Client: The target is a DUF3263 domain-containing protein from Rhodococcus: MTTEDQEFIDFATKWLPFGGGDEYILPQFGVTPYTFYLRLHTLLQSRPTLGLGLTAKRKLAEACAAKLSQRSRRASELV

The starting nanobody is: EVKLVESGGGLVQPGGSLRLSCAASGSVSLKYVTGWYRQTPGKQRDLVADIVGEDYINYGDSVKGRFTISRDNTKNTVYLQMNSLKPEDTAVYYCYGISDDDTDYWGQGTQVTVSS

This is the structural model for those sequences.
């Protein structure tokens, strides 16, 4: 687990209870919200332990997945 | 170069079944967010089903319990099993995915027609 991985977990843990803090992601990490949640969701799915309780890990992964799913709905509206 | 190729559409009677397939060309870039939308003329594309990662799946309300999305990452392919088909399911079905670099990909669509 890298230092950046821990920063993603800390940021999401802080902001997802309040709707996500998506407007802060590009300034802080230099990536789009989609890329942020994709990397974080990948981390949560691929790592057996992250220093999180099972319930917290599951909730965080579900919130990330919801953000990723929302992205496709916006794409469908433009066609 | 074709990036997403749908197959399996066609004409089927009410109560019948179809299985749609979508093969993605290239790497594992569609491994994460992929799914199916459908569209009737004059209307917006509606979500049929999507998969995020390995096990986060959503279905449109009108297809829950009848349709099943699945993915085979070794074949870079996503499937839609459609059971108990109704005339209201008649539409063009589009495969889609979002790459790791936040780029959308849409297939050309496959026609599904449910009619007696």
């Amino acid at each position: 687990m890298t230092t950046e991985d821990q920063e993603f977990i800390d940021f999401a843990t802080k902001w997802l209870p309040f709707g996500g803090g998506d407007e802060y992601i590009l300034p802080q990490f230099g990536v789009t919200p989609y890329t942020f949640y994709l990397r974080l969701h990948t981390l949560l799915q691929s790592r057996p332990t992250l220093g999180l309780g099972l319930t917290a890990k599951r909730k965080l992964a579900e919130a990330c997945a919801a953000k990723l799913s929302q992205r496709s709905r916006r794409a469908s509206e433009l066609v | 170069e074709v990036k997403l190729v749908e197959s399996g559409g066609g004409l089927v009677q009410p109560g019948g079944s179809l299985r749609l397939s979508c093969a993605a060309s290239g790497s594992v870039s569609l491994k994460y967010v992929t799914g199916w939308y459908r569209q009737t003329p004059g209307k917006q594309r509606d979500l049929v089903a999507d998969i995020v990662g390995e096990d986060y799946i959503n279905y449109g309300d009108s297809v829950k319990g009848r349709f099943t999305i699945s993915r085979d990452n070794t074949k870079n392919t996503v499937y839609l099993q459609m059971n108990s088909l109704k005339p209201e399911d008649t539409a063009v079905y589009y495969c889609y995915g979002i790459s790791d670099d936040d780029t959308d990909y849409w297939g050309q669509g496959t026609q599904v027609t449910v009619s007696s």

Consultant: All structures and binding outcomes here are predicted by a model, not measured.

Client: Numbering sequentially along each chain, binder Ile98 contacts target Tyr34, Arg71 and Ser72. What does I98L do to affinity?

Consultant: It leaves predicted affinity about the same, so the starting design remains the running best. Leucine still meets target Tyr34 and Arg71, and its similar bulk probably suffices.

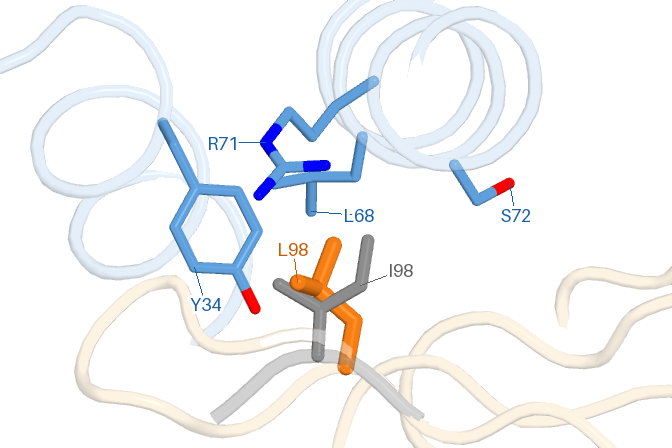
I98L beside target Tyr34, Arg71 and Ser72, with the old side chain gray, the new orange and target residues blue. The close-ups each come from a single predicted structure, whose polar contacts are dashed; a bond that most other predictions lack is treated as absent in the text.

Client: Binder Val33 touches target Tyr34, and binder Val52 touches target Ala65, Leu68 and Ser69. Is binding worse or better with V33N+V52I?

Consultant: Better, as modelled, and both edits carry forward. Asn33 hydrogen-bonds to target Tyr34 and the Leu68 backbone, while Ile52 keeps valine's partners. Either the added bonds or fuller packing could be responsible.

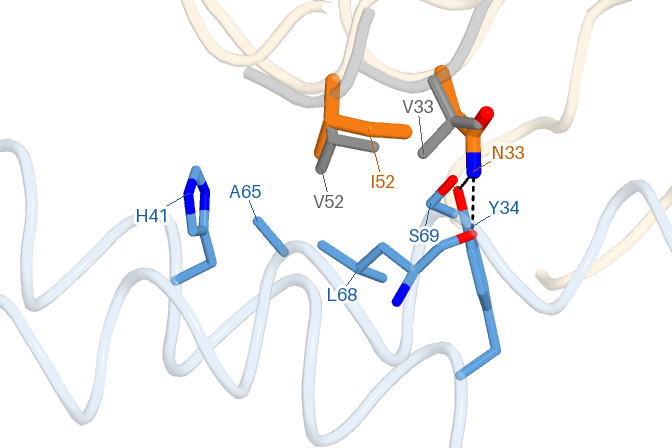
V33N+V52I with target Tyr34, Ala65, Leu68 and Ser69.

Client: Binder Asn58 now grazes target Ser69, while Ile98 keeps its three neighbours. Which way does affinity move with N58M+I98V?

Consultant: Sharply downward, in the prediction. No reliable bound arrangement emerges, so there are no contacts to interpret.

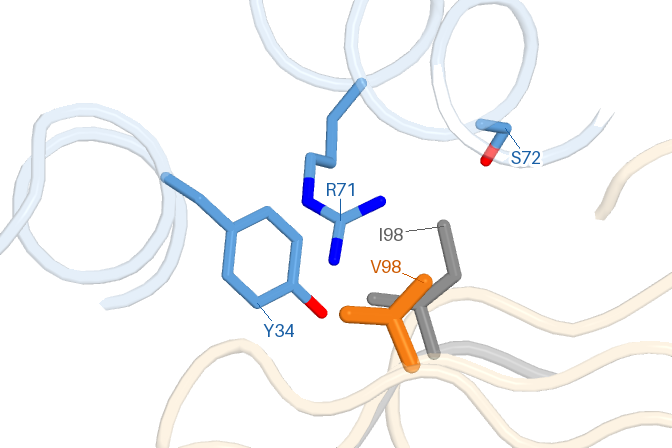
The I98V edit with target Tyr34, Arg71 and Ser72.

Client: Would you expect I98V alone, shortening the side chain against target Tyr34, Arg71 and Ser72, to destabilise the complex?

Consultant: Yes, severely, and again the model cannot place the binder with confidence. Valine is just one carbon smaller, suggesting that this CDR3 position needs enough bulk to fill its site.

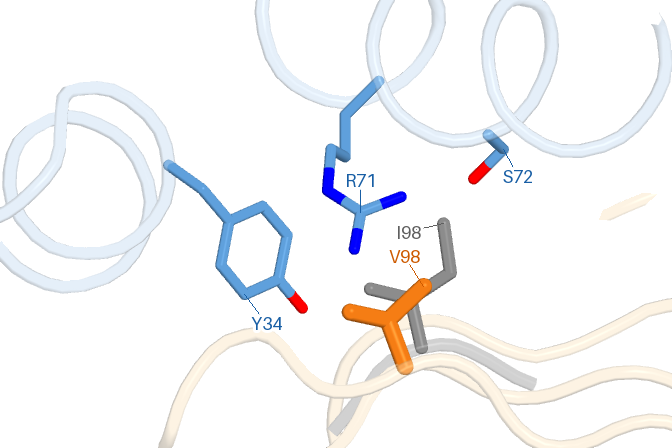
I98V beside target Tyr34, Arg71 and Ser72.

Client: Binder Asp100 rests against target Leu38, and its backbone bonds to target Thr35. Does D100Y outperform the running best?

Consultant: Yes, it is predicted to, and it is kept. Tyr100 retains both contacts and adds packing against target Thr35. An aromatic ring probably suits this partly nonpolar patch better than a charge.

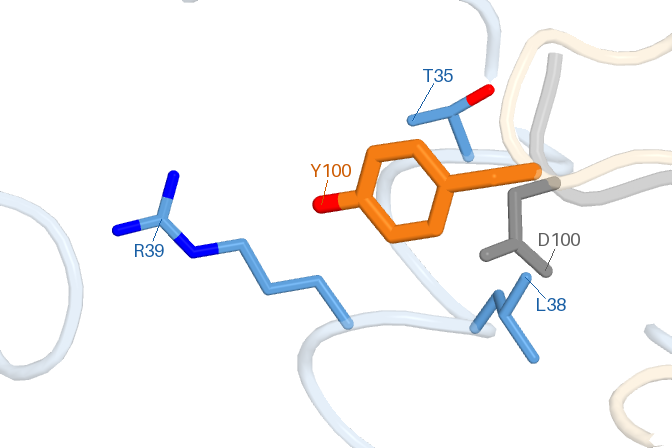
D100Y with target Thr35, Leu38 and Arg39.

Client: Binder Gly53 skims target Gln45, and Ile98 sits against target Tyr34, Arg71 and Ser72. What does G53V+I98V do to affinity?

Consultant: It greatly reduces predicted affinity. Val53 reaches target His41 and Leu68, but Val98 loses target Ser72. Given its earlier result, I98V could explain much of the drop.

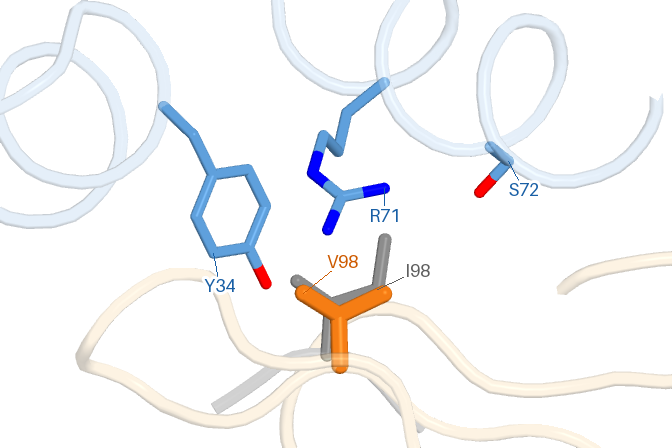
The I98V edit among target Tyr34, Arg71 and Ser72.

Client: Is binding worse or better with only G53V, replacing that CDR2 glycine near target Gln45?

Consultant: Worse, by the prediction. Val53 again meets target His41 and Leu68, while binder Tyr37 loses hydrogen bonds to target Ser72 and Arg73. The added bulk may shift how the binder sits.

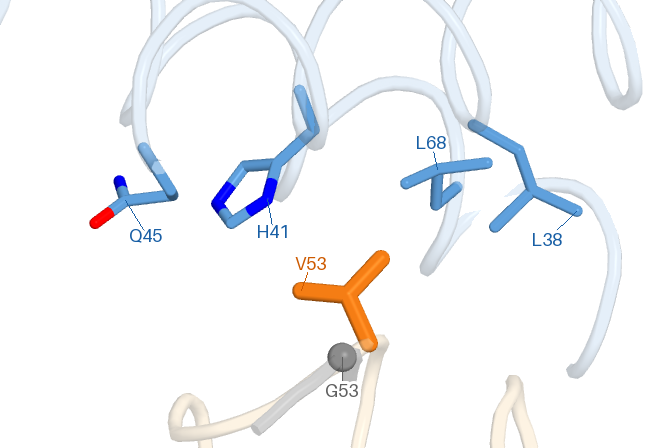
G53V with target His41, Gln45 and Leu68.

Client: Binder Asp104 touches target Ala75 and forms a salt bridge with target Arg71. Changing it along with that glycine, where does G53V+D104N move affinity?

Consultant: Downward, as computed. Val53 packs as before, and Asn104 trades the salt bridge for a hydrogen bond. G53V is unfavourable by itself, so the effect of losing the charge is unclear.

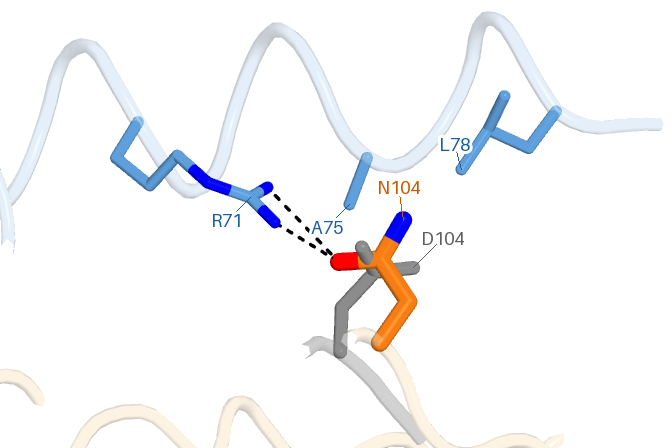
The D104N edit with target Arg71 and Ala75.

Client: Binder Thr103 only brushes target Arg71, which binder Ile98 also contacts. Would you expect I98V+T103N to destabilise the complex?

Consultant: Yes, likely by a lot. Asn103 stays peripheral, and Val98 touches target Tyr34 and Arg71 but not Ser72. Nothing appears to compensate for the shorter side chain.

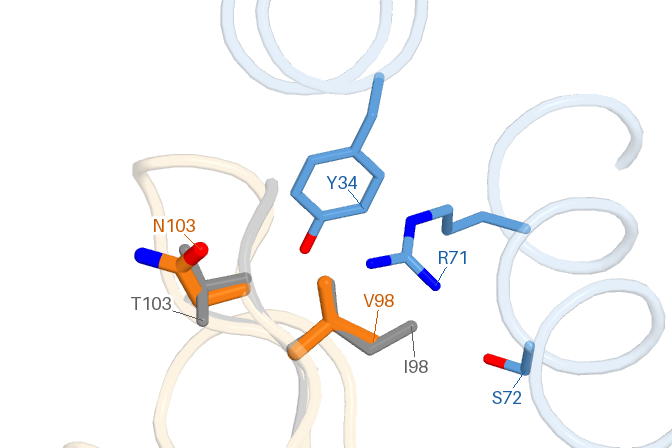
I98V+T103N with target Tyr34, Arg71 and Ser72.

Client: Binder Tyr32, in CDR1, leans on target Leu38. Does Y32H outperform the running best?

Consultant: No, they are predicted to perform alike, so tyrosine stays. Histidine also lies against target Leu38, suggesting that either ring can serve here.

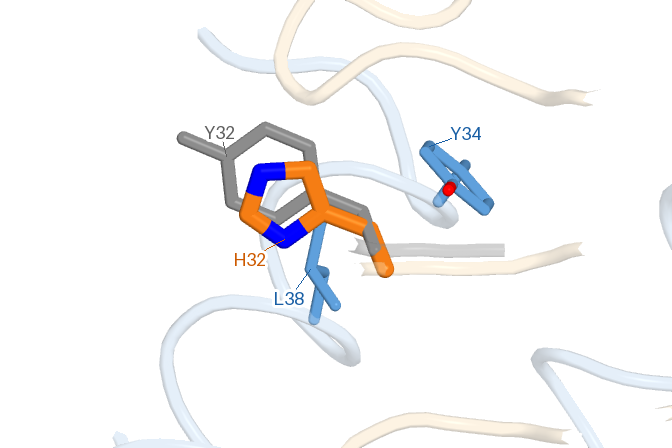
Y32H with target Tyr34 and Leu38.

Client: Binder Ile98 contacts target Tyr34, Arg71 and Ser72, and binder Asp104 pairs with that arginine. What does I98H+D104M do to affinity?

Consultant: It raises predicted affinity, and this variant becomes the running best. His98 keeps isoleucine's contacts and adds a hydrogen bond to target Ser72. Met104 gives up the salt bridge and lies against target Ser72 and Ala75. The new bond and packing may outweigh the lost charge pair, but neither edit can be credited alone.

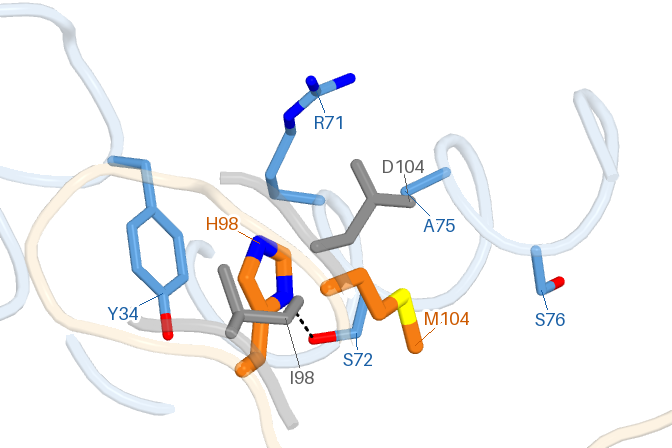
I98H+D104M with target Tyr34, Arg71, Ser72 and Ala75.

Client: Both of those new residues touch target Ser72. Is binding worse or better with H98V+M104N?

Consultant: Far worse in the model, which finds no dependable docking. Shrinking both side chains plausibly removes too much packing.

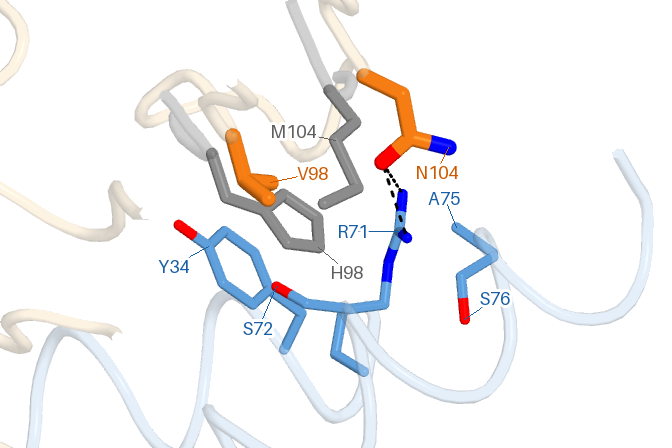
H98V+M104N with target Tyr34, Arg71, Ser72 and Ala75.

Client: Binder Tyr32 touches target Leu38, while binder Thr34 has no lasting target contact. Which way does affinity move with Y32H+T34I?

Consultant: Steeply downward, as predicted. His32 keeps target Leu38, and Ile34 gains no steady partner. Elsewhere, binder Asn33 loses its bond to target Ser72. The edited residues' contacts do not explain the drop, though CDR1 might be reshaped.

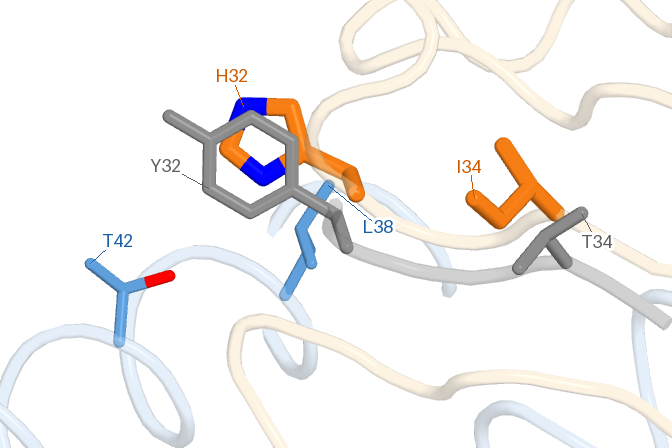
Y32H+T34I with target Leu38 and Thr42.

Client: Binder His98 nestles against target Tyr34 and Arg71 and bonds to target Ser72. Would you expect H98V alone to destabilise the complex?

Consultant: Yes, it is likely much less stable. Val98 keeps the first two partners but neither touches nor bonds to the serine. Once more, valine seems too short.

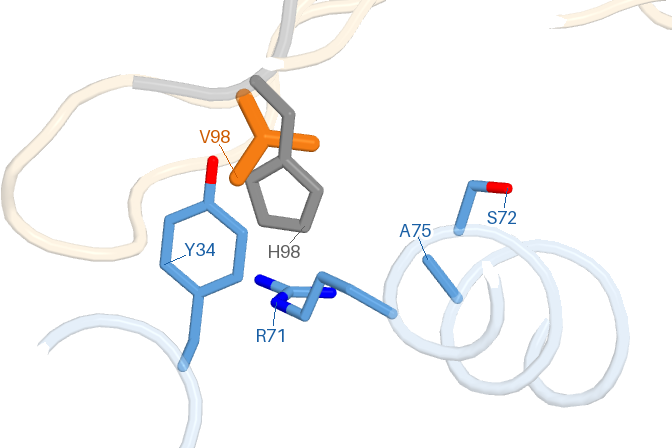
H98V with target Tyr34, Arg71 and Ser72.

Client: Binder Gly53 now lightly contacts target His41 and Gln45. Does G53V outperform the current running best?

Consultant: No, predicted binding is similar, and glycine stays. Val53 packs against target His41, while binder Asp50 loses its bond to target Ser69. Gains and losses may cancel, and the edit's earlier cost seems to depend on the surrounding sequence.

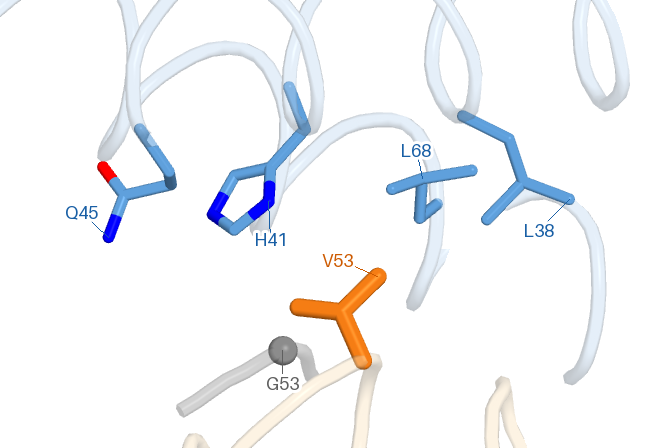
G53V beside target His41, Gln45 and Leu68.

Client: Binder Asn58 grazes target Ser69, and His98 bonds to target Ser72. What does N58M+H98V do to affinity?

Consultant: It reduces computed affinity. Met58 only skims target Ser69 and Arg73, while Val98 retains just target Tyr34. Lost packing at position 98 is the likelier cause.

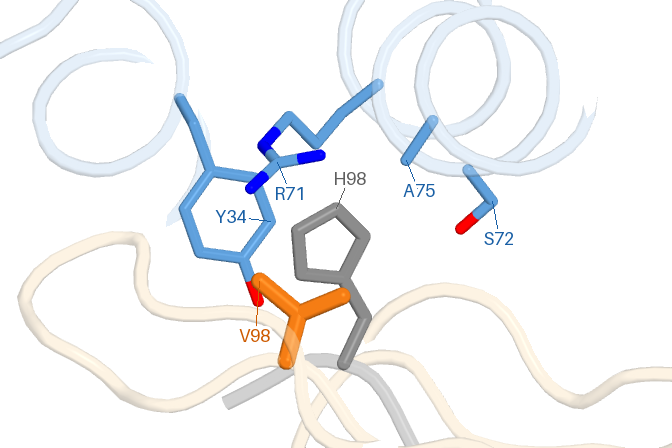
The H98V edit with target Tyr34, Arg71 and Ser72.

Client: Binder Asp102 touches target Tyr34 and forms a salt bridge with target Arg71. Changing it along with the lightly engaged Asn58, is binding worse or better with N58S+D102E?

Consultant: Much worse, as modelled. Ser58 hardly reaches target Ser69. Glu102 keeps target Tyr34 and bonds to target Thr32, but loses the salt bridge. The longer acid may misplace its charge, although the two edits are not separated.

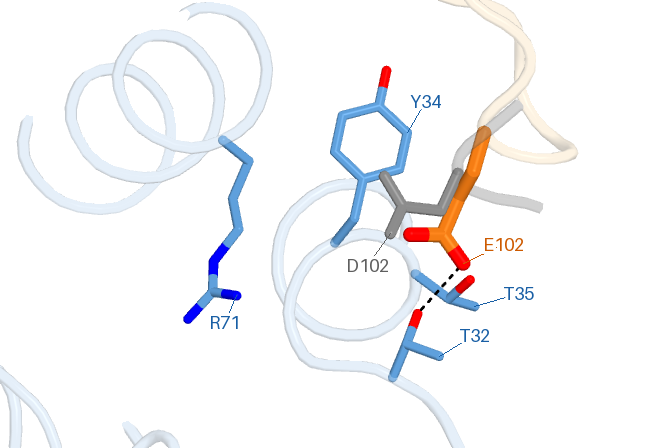
The D102E edit with target Thr32, Tyr34 and Arg71.

Client: Binder Leu30 has no consistent target partner, and Tyr32 meets target Leu38. Where does affinity move with L30F+Y32H?

Consultant: Downward, in the prediction. Phe30 remains unengaged, His32 keeps target Leu38, and binder Tyr56 loses target Ala66. These contacts offer no clear explanation.

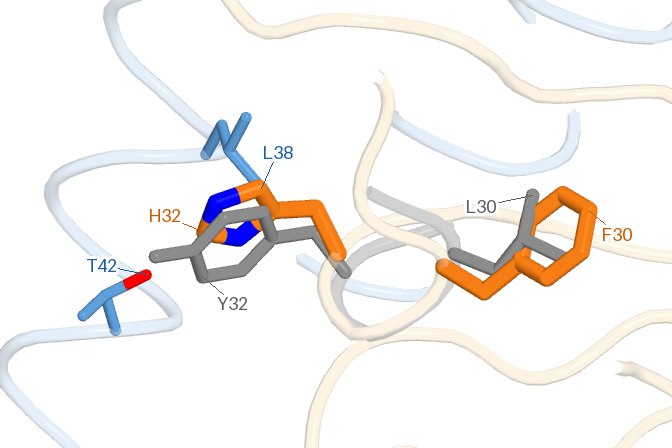
L30F+Y32H with target Leu38 and Thr42.

Client: Binder Tyr56 covers target Glu62, Ala65 and Ala66, and His98 engages target Tyr34, Arg71 and Ser72. Would you expect Y56F+H98V to destabilise the complex?

Consultant: Yes, probably severely. Phe56 exchanges target Ala66 for His41 and Ala61, and Val98 loses target Ser72. H98V alone costs a great deal, so phenylalanine cannot be judged here.

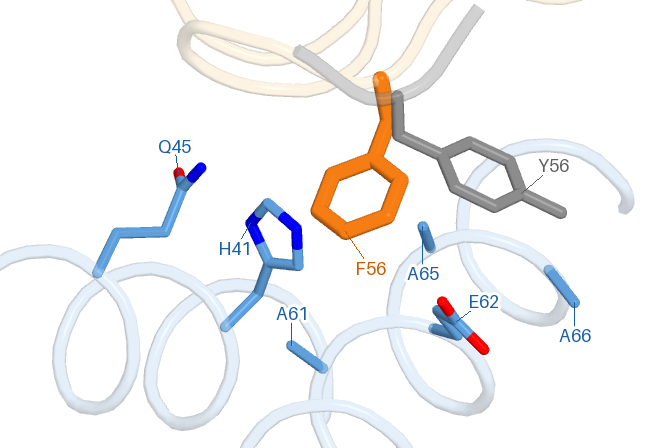
The Y56F edit with target His41, Ala61, Glu62, Ala65 and Ala66.

Client: Which design is best overall?

Consultant: The one carrying V33N+V52I+I98H+D100Y+D104M. It is predicted to bind far better than the start, with moderate confidence in its interface: EVKLVESGGGLVQPGGSLRLSCAASGSVSLKYNTGWYRQTPGKQRDLVADIIGEDYINYGDSVKGRFTISRDNTKNTVYLQMNSLKPEDTAVYYCYGHSYDDTMYWGQGTQVTVSS

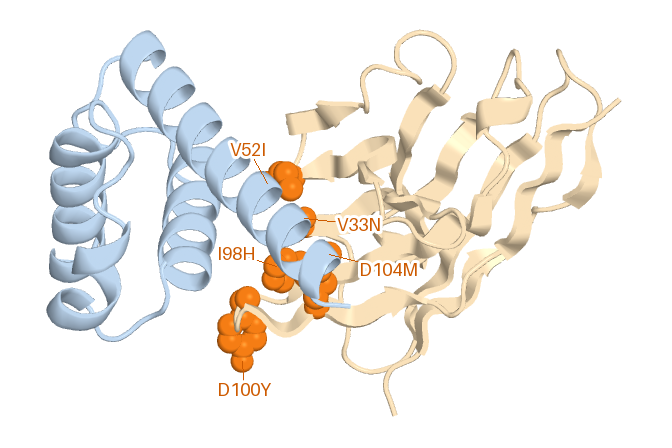
The final complex, with the target pale blue, the binder pale orange and side chains that differ from the start as orange spheres.

Client: What does this target want from a binder?

Consultant: The predictions favour a CDR3 that fills the site around target Tyr34, Arg71 and Ser72. At binder position 98, isoleucine and leucine perform alike, and histidine paired with Met104 does better. Binder Asp102 supplies a short acid for target Arg71, and Tyr100 a ring for target Leu38, the only gain traced to a single edit.

Elsewhere, they favour the binder's polar Asn33, bonding to target Tyr34 and Ser72, together with nonpolar Ile52 against target Ala65, Leu68 and Ser69. Binder Asp50 and Asp55 hydrogen-bond to target Ser69 and Gln45 respectively, and the binder's aromatic Tyr37, Tyr56, Tyr96 and Trp106 line the target's helical stretch from Glu62 to Ser76, though none of these six is varied alone.

Above all, the predictions argue against valine at binder position 98. Valine at 53 is neutral at best, and N58S+D102E is disfavoured. So is combining His32 with a larger residue at 30 or 34, even though neither of those binder positions steadily touches the target.